# Side-chain swaps in a minibinder against an archaeal HEPN domain protein

The target was a HEPN domain-containing protein from Archaea, possibly a single domain of it.

Target sequence: MKYRFEQCLQRGKIVRIPVDHELVAKELREAEQDLAAAEHSLTEANIKWAIIQGYYAQFHALRALVFSGGYREKSHSCLRYAVEALYVDEGLLPASVLEDFNFAMRTREGADYGCVYSDADARDVVASAGVVVDQIGRLLD

Starting minibinder, 63 residues: MLSPEVQEMIAKLQEVAAQAKANGDYPSYFQALDIEEALKNNPTENVIEYFRRFYDRYREENQ

Predicted complex (target, then binder):
Amino acid sequence: MKYRFEQCLQRGKIVRIPVDHELVAKELREAEQDLAAAEHSLTEANIKWAIIQGYYAQFHALRALVFSGGYREKSHSCLRYAVEALYVDEGLLPASVLEDFNFAMRTREGADYGCVYSDADARDVVASAGVVVDQIGRLLD
Amino acid sequence: MLSPEVQEMIAKLQEVAAQAKANGDYPSYFQALDIEEALKNNPTENVIEYFRRFYDRYREENQ
């Protein structure tokens, strides 16, 4: 748990930054806007784009957590390790936040590589994004 | 087929992708590629607005 996060720091894949409340708020606004865009894409039956936008909504919400903790990530793996070490392992957020992000990431990868993706998968990604963005927004409020 | 405005957006994303990759900023790199693909396939107002938010933010963070 903490070991993987510490390795990210040692390798420069996560760096310390001053906590800047405005950067945190900006990430949360991006997450909310991506979520709204993903929901809009579902209404247009643009399923692939909805998956991608729903993934980015969760990504920006997770970045808000990491920025609030005084760090900035350079990779998706180190983003997840930081959220795990700083929030999930500390009991501040449920593990489902990371499980949902992992699902969104795999679903996005399948959509990009021409694999079959379903309307149900896209709706699940966007629904999870709504839950995750709300949970993180409440925590950082 | 693509409007001159959309073609310019794609060129901007290609510049962002190159810069982000060179700096090791892979989240920005992949997001730029995703938006480029969306603009090439279906440049709806939703996609164009998404591009503008991404590009403005990237510039602000990397000045």
């Amino acid at each position: 748990m903490k070991y993987r996060f510490e390795q990210c720091l040692q390798r420069g894949k996560i760096v310390r930054i001053p906590v800047d409340h405005e950067l945190v708020a900006k990430e949360l606004r991006e997450a909310e806007q991506d979520l709204a865009a993903a929901e809009h894409s579902l209404t247009e039956a643009n399923i692939k784009w909805a998956i991608i936008q729903g993934y980015y909504a969760q990504f920006h919400a997770l970045r808000a957590l990491v920025f609030s903790g005084g760090y900035r990530e350079k990779s998706h793996s180190c983003l997840r390790y930081a959220v795990e070490a700083l929030y999930v392992d500390e009991g501040l957020l449920p593990a489902s936040v990371l499980e949902d992000f992992n699902f969104a990431m795999r679903t996005r990868e399948g959509a990009d590589y021409g694999c079959v993706y379903s309307d149900a998968d896209a709706r699940d990604v966007v629904a999870s994004a709504g839950v995750v963005v709300d949970q993180i927004g409440r925590l950082l409020d | 087929m693509l409007s001159p405005e959309v073609q310019e957006m794609i060129a901007k994303l290609q510049e962002v992708a190159a810069q982000a990759k060179a700096n090791g900023d892979y989240p920005s790199y992949f997001q730029a590629l995703d938006i480029e693909e969306a603009l090439k396939n279906n440049p709806t107002e939703n996609v164009i607005e998404y591009f503008r938010r991404f590009y403005d933010r990237y510039r602000e963070e990397n000045q």

The site was largely helical. There the target presented hydrophobic Trp49, Ile52 and Tyr56, acidic Glu27, Glu30 and Asp34, and basic Lys26, Lys48 and Arg108. All structures and effects on binding were computational predictions, and none was measured. Each candidate was built on and compared with the current lead, initially the starting design.

## Gln31Asp and Asn46Tyr

Binder Gln31, in helix 2, lay against target Tyr56 and made a backbone hydrogen bond to it. Binder Asn46, in helix 3, contacted target His40 and hydrogen-bonded to Ser41. The Gln31Asp/Asn46Tyr variant behaved in prediction as a severely compromised binder. It could not be placed reliably, and neither swap could be blamed alone.

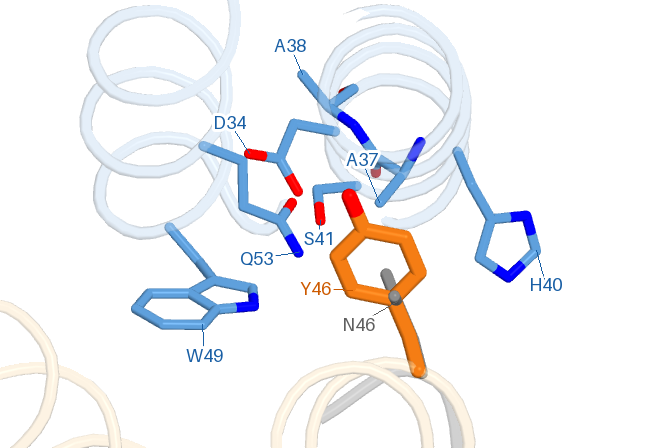
Asn46Tyr laid onto the earlier pose, with the old side chain gray, the new one orange, and target residues including His40 and Ser41 blue. Dashes in these pictures mark polar contacts in a single prediction; the text counts only contacts that most of the models share.

## Gln31Lys

Gln31Lys alone replaced the glutamine beside target Tyr56. It left the design a far stronger predicted binder, and this candidate became the current lead. Lysine kept the Tyr56 contacts while adding a salt bridge to target Asp34 and a hydrogen bond to target His60. A long, positive side chain probably suited the edge of the acidic patch.

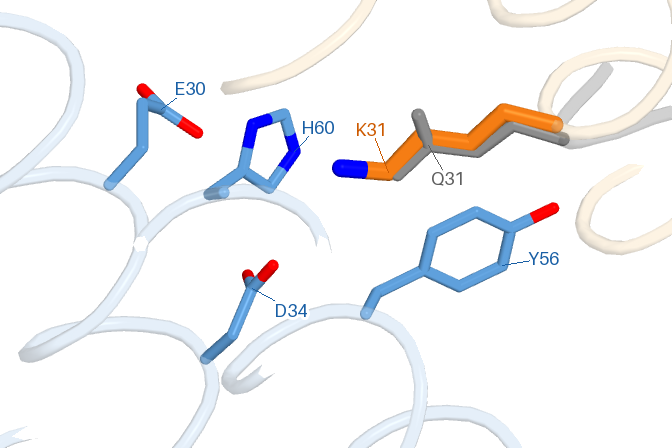
Gln31Lys with target Glu30, Asp34, Tyr56 and His60.

## Arg53Glu

Binder Arg53, in helix 3, formed salt bridges with target Glu30 and Asp34 and rested against Gln33. With Arg53Glu applied, predicted binding was greatly reduced. Glutamate only grazed target Gln33, and the reversed charge presumably turned attraction to the acidic patch into repulsion.

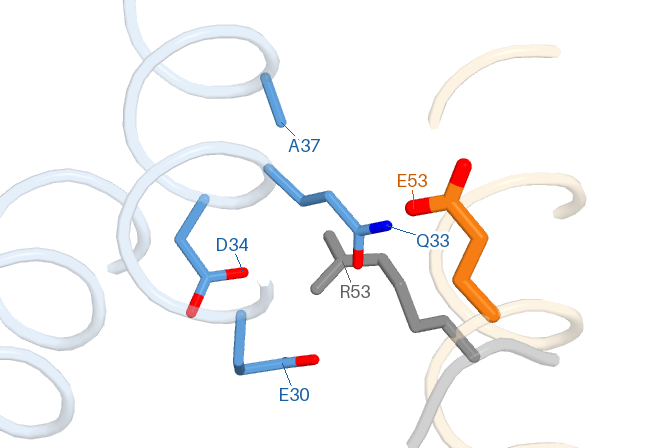
Arg53Glu with target Glu30, Gln33 and Asp34.

## Arg53Leu

The same salt-bridging arginine was exchanged for an uncharged residue. With Arg53Leu, the binder was predicted to rank far below the current lead. Leucine scarcely reached target Gln33, suggesting that losing the salt bridges was costly even without repulsion.

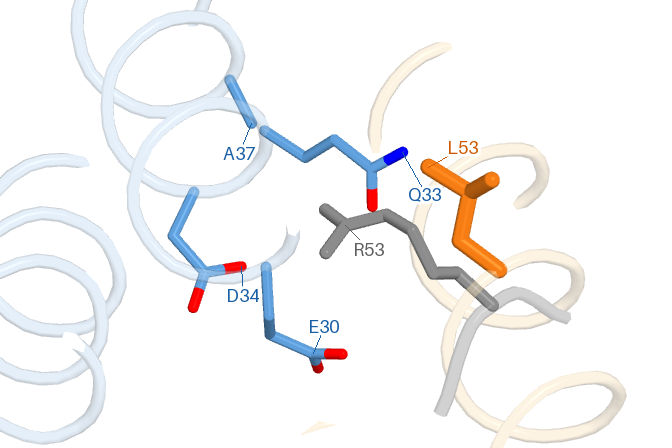
Arg53Leu with target Glu30, Gln33 and Asp34.

## Asn23Gln and Gly24Arg

Binder Asn23, in helix 1, and Gly24, in the following loop, only brushed target Lys74. After Asn23Gln and Gly24Arg, the binder was expected to bind much more loosely. Both new residues remained just as peripheral, so the contacts did not explain the result.

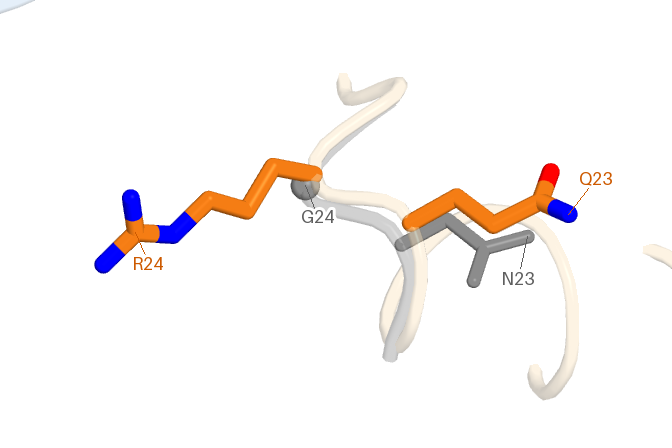
Asn23Gln and Gly24Arg, with no target residue close enough to be drawn.

## Asn46His and Val47Leu

In the current lead, binder Asn46 hydrogen-bonded to target Ser41, Gln53 and the Ala37 backbone, while binder Val47 leaned on target Trp49. The Asn46His/Val47Leu variant was predicted to be less able to bind. Histidine kept only the backbone hydrogen bond and lay against target Ala37 and His40, and leucine still met Trp49. The lost polar contacts may have mattered, although the swaps were not separated.

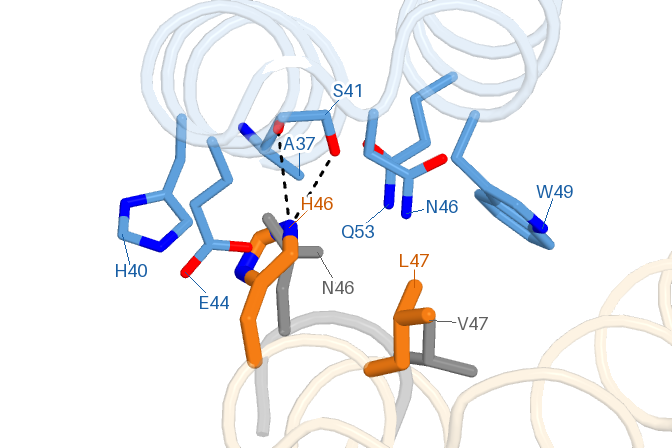
Asn46His and Val47Leu with target Ala37, His40, Ser41, Trp49 and Gln53.

## Asn46Glu and Tyr50Glu

Glutamates replaced both the hydrogen-bonding binder Asn46 and binder Tyr50, which hydrogen-bonded to target Asp34 and nestled against Trp49 and Gln53. This variant behaved computationally as a badly compromised binder. No dependable bound arrangement emerged. Lost aromatic packing and added negative charge near target Asp34 were plausible causes.

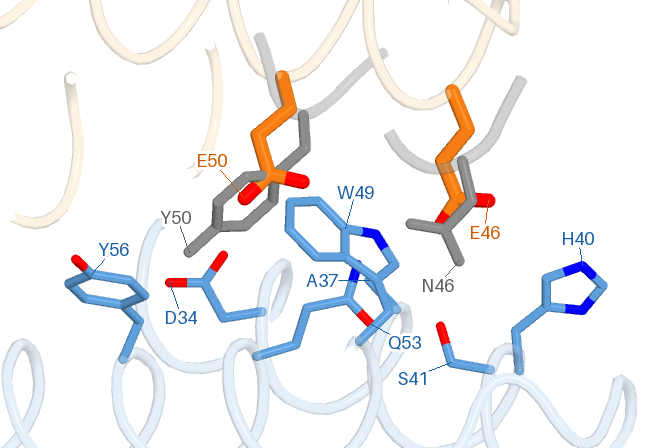
Asn46Glu and Tyr50Glu with target Asp34, Ser41, Trp49 and Gln53.

## Lys31Tyr and Tyr50Trp

Binder Lys31 and Tyr50 both engaged target Asp34, by a salt bridge and a hydrogen bond respectively. Lys31Tyr with Tyr50Trp left the design a weaker predicted binder. The new tyrosine hydrogen-bonded to target Asp34 and His60, while tryptophan settled against target Ile52, Gln53 and Tyr56. The added aromatic bulk apparently did not compensate for losing the original interactions with Asp34.

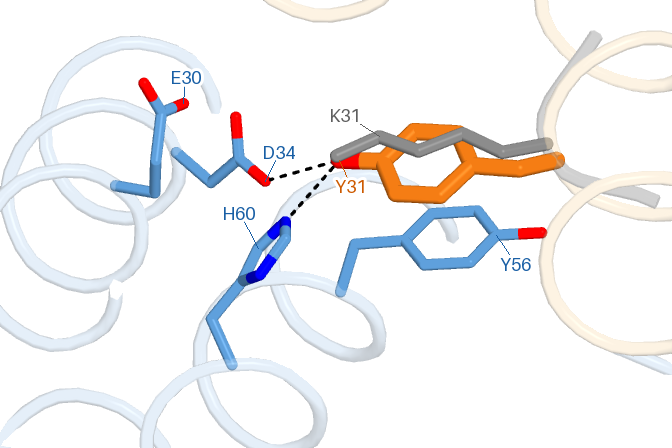
Lys31Tyr with target Asp34, Tyr56 and His60.

## Asp34Gly and Ala38Phe

The binder's own Asp34, in helix 2, contacted target Ile52, hydrogen-bonded to Tyr56 and formed a salt bridge with Arg108. Binder Ala38 touched target Trp49. With Asp34Gly and Ala38Phe applied, modelled binding was sharply reduced. Phenylalanine reached target Lys48, Trp49 and Ile52, but glycine held no lasting contact. Losing the aspartate's interactions, or loosening the helix with glycine, may have outweighed the new packing.

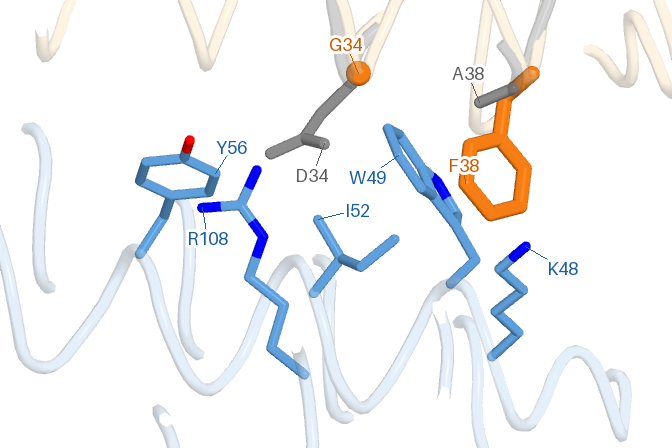
Asp34Gly and Ala38Phe with target Lys48, Trp49, Ile52, Tyr56 and Arg108.

## Val47Met

Binder Val47 sat against target Trp49. With Val47Met, the binder was expected to rank below the current lead. Methionine kept that contact, but neighbouring binder Asn46 lost its hydrogen bonds to target Ala37 and Gln53. The longer side chain perhaps disturbed the local fit.

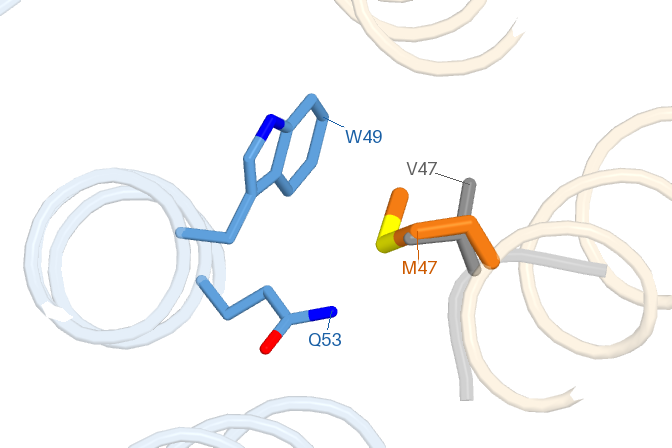
Val47Met with target Trp49 and Gln53.

## Val47Asn and Glu61Asp

Binder Val47 contacted target Trp49, whereas binder Glu61, late in helix 3, only skimmed target Leu23, Lys26 and Arg72. After Val47Asn and Glu61Asp, the binder was predicted to bind more tightly, and it became the current lead. Asparagine hydrogen-bonded to target Trp49, and aspartate formed a salt bridge with target Lys26. Either new polar contact, or both, could have supplied the gain.

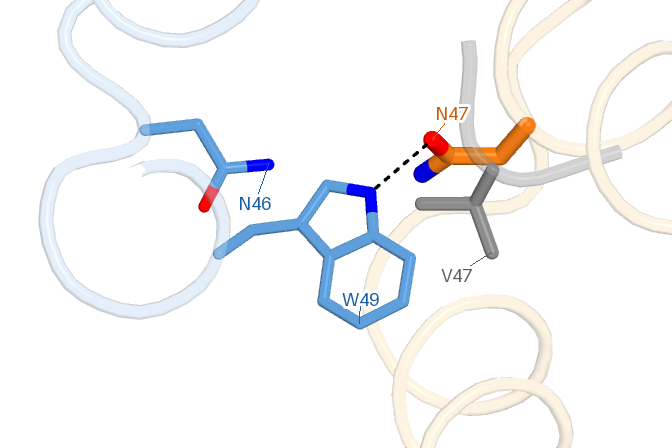
Val47Asn with target Asn46 and Trp49.

## Lys31Phe and Tyr50Met

Binder Lys31 engaged target Asp34, Tyr56 and His60, and binder Tyr50 met target Asp34, Ala37, Trp49 and Gln53. The Lys31Phe/Tyr50Met variant was computed to be far less able to bind. Its position on the target was uncertain. Neither nonpolar replacement could reproduce the polar bonds to target Asp34, which may explain the loss.

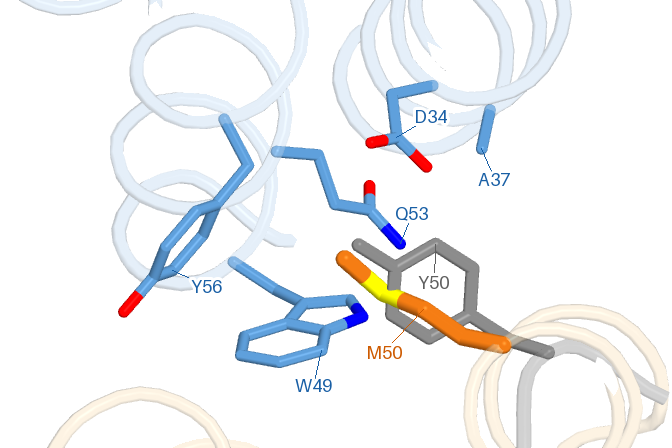
Tyr50Met with target Asp34, Ala37, Trp49 and Gln53.

## Arg53Val

Binder Arg53 still paired with target Glu30 and Asp34. The Arg53Val variant behaved in prediction as a compromised binder. Valine made only glancing contact with target Gln33. Binder Lys31 gained a salt bridge to target Glu30, which seemingly could not replace those of arginine.

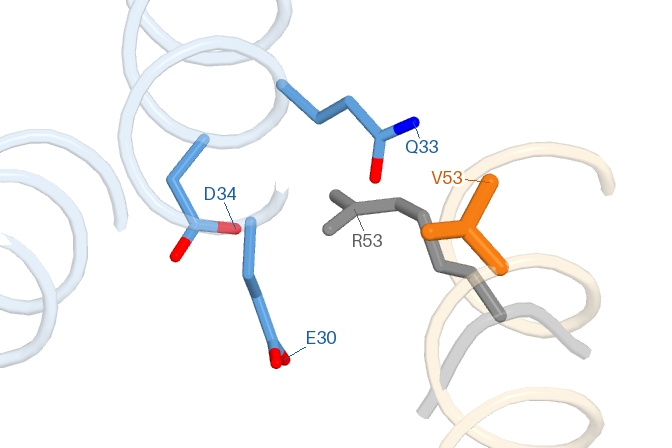
Arg53Val with target Glu30, Gln33 and Asp34.

## Arg53Pro

Proline was substituted for the same arginine facing the acidic patch. Arg53Pro left the design a much weaker predicted binder. Proline rested on target Gln33 without any salt bridge and, lacking a backbone amide hydrogen, may also have strained helix 3.

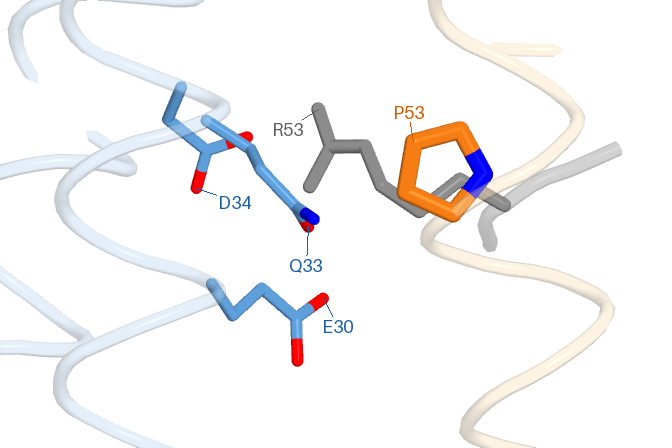
Arg53Pro with target Glu30, Gln33 and Asp34.

## Asp34Ser and Arg53Met

Binder Asp34 paired with target Arg108, and binder Arg53 with target Glu30 and Asp34. With Asp34Ser and Arg53Met applied, computed binding was greatly reduced. Serine hydrogen-bonded to target Arg108 and touched Trp49 and Ile52, while methionine lay against target Gln33. Both positions lost their salt bridges, the likely cause, though their shares were unresolved.

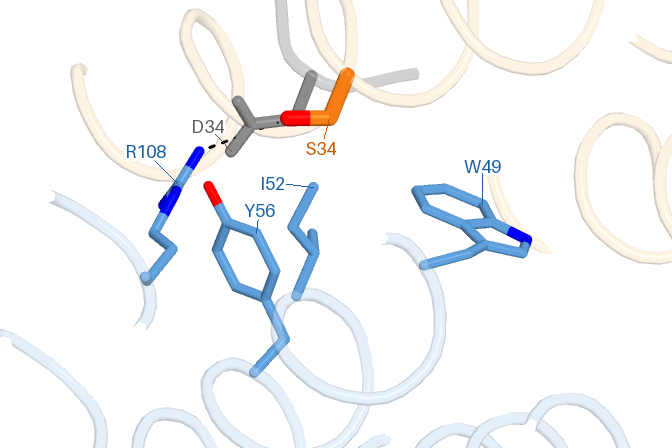
Asp34Ser with target Trp49, Ile52, Tyr56 and Arg108.

## Asn47Met

Binder Asn47 hydrogen-bonded to target Trp49. With Asn47Met, the binder was predicted to rank far below the current lead. Methionine offered Trp49 only nonpolar contact, and binder Asp34 lost its packing against target Ile52 and Tyr56. Because binder Asp61 was retained, the result suggested that a compact polar residue at position 47 had value of its own, at least relative to methionine.

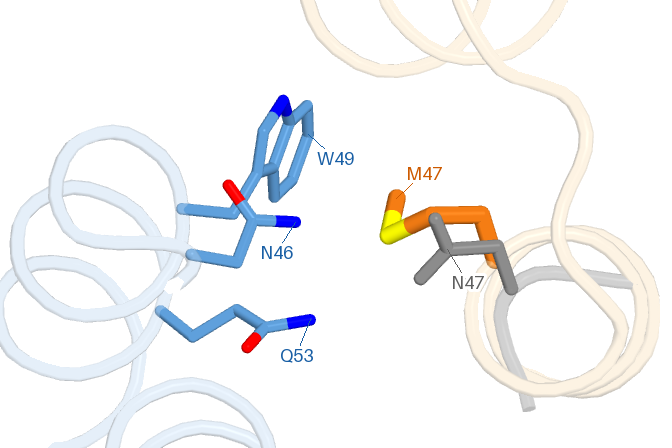
Asn47Met with target Asn46, Trp49 and Gln53.

## The final design: Gln31Lys, Val47Asn and Glu61Asp

The best design carried Gln31Lys, Val47Asn and Glu61Asp. Its interface was confidently modelled, and it was predicted to bind far better than the start.

Final sequence: MLSPEVQEMIAKLQEVAAQAKANGDYPSYFKALDIEEALKNNPTENNIEYFRRFYDRYREDNQ

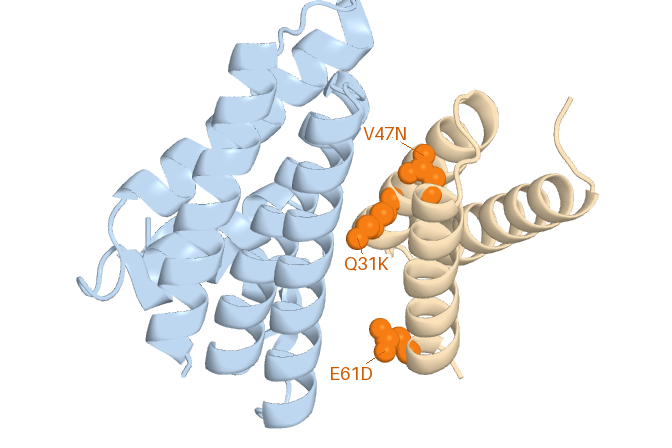
The final complex, with the target pale blue, the binder pale orange and the side chains changed by Gln31Lys, Val47Asn and Glu61Asp as orange spheres.

The predictions favored an interface carried by binder helices 2 and 3, with long, positive side chains facing the target's acidic patch. Binder Lys31 and Arg53 had the clearest support, while binder Arg57 paired with target Glu27 and Glu30 but was never varied. At binder position 47, a small hydrogen-bonding partner for target Trp49 was preferred to methionine.

Paired swaps gave less direct support for keeping binder Tyr50 against target Asp34 and Trp49, binder Asp34 opposite target Arg108, and binder Asp61 beside target Lys26. Every pair that replaced binder Asn46 also fared worse. The predictions argued most consistently against acidic or uncharged replacements for binder Arg53, and against trading the interface's salt bridges and hydrogen bonds for hydrophobic bulk.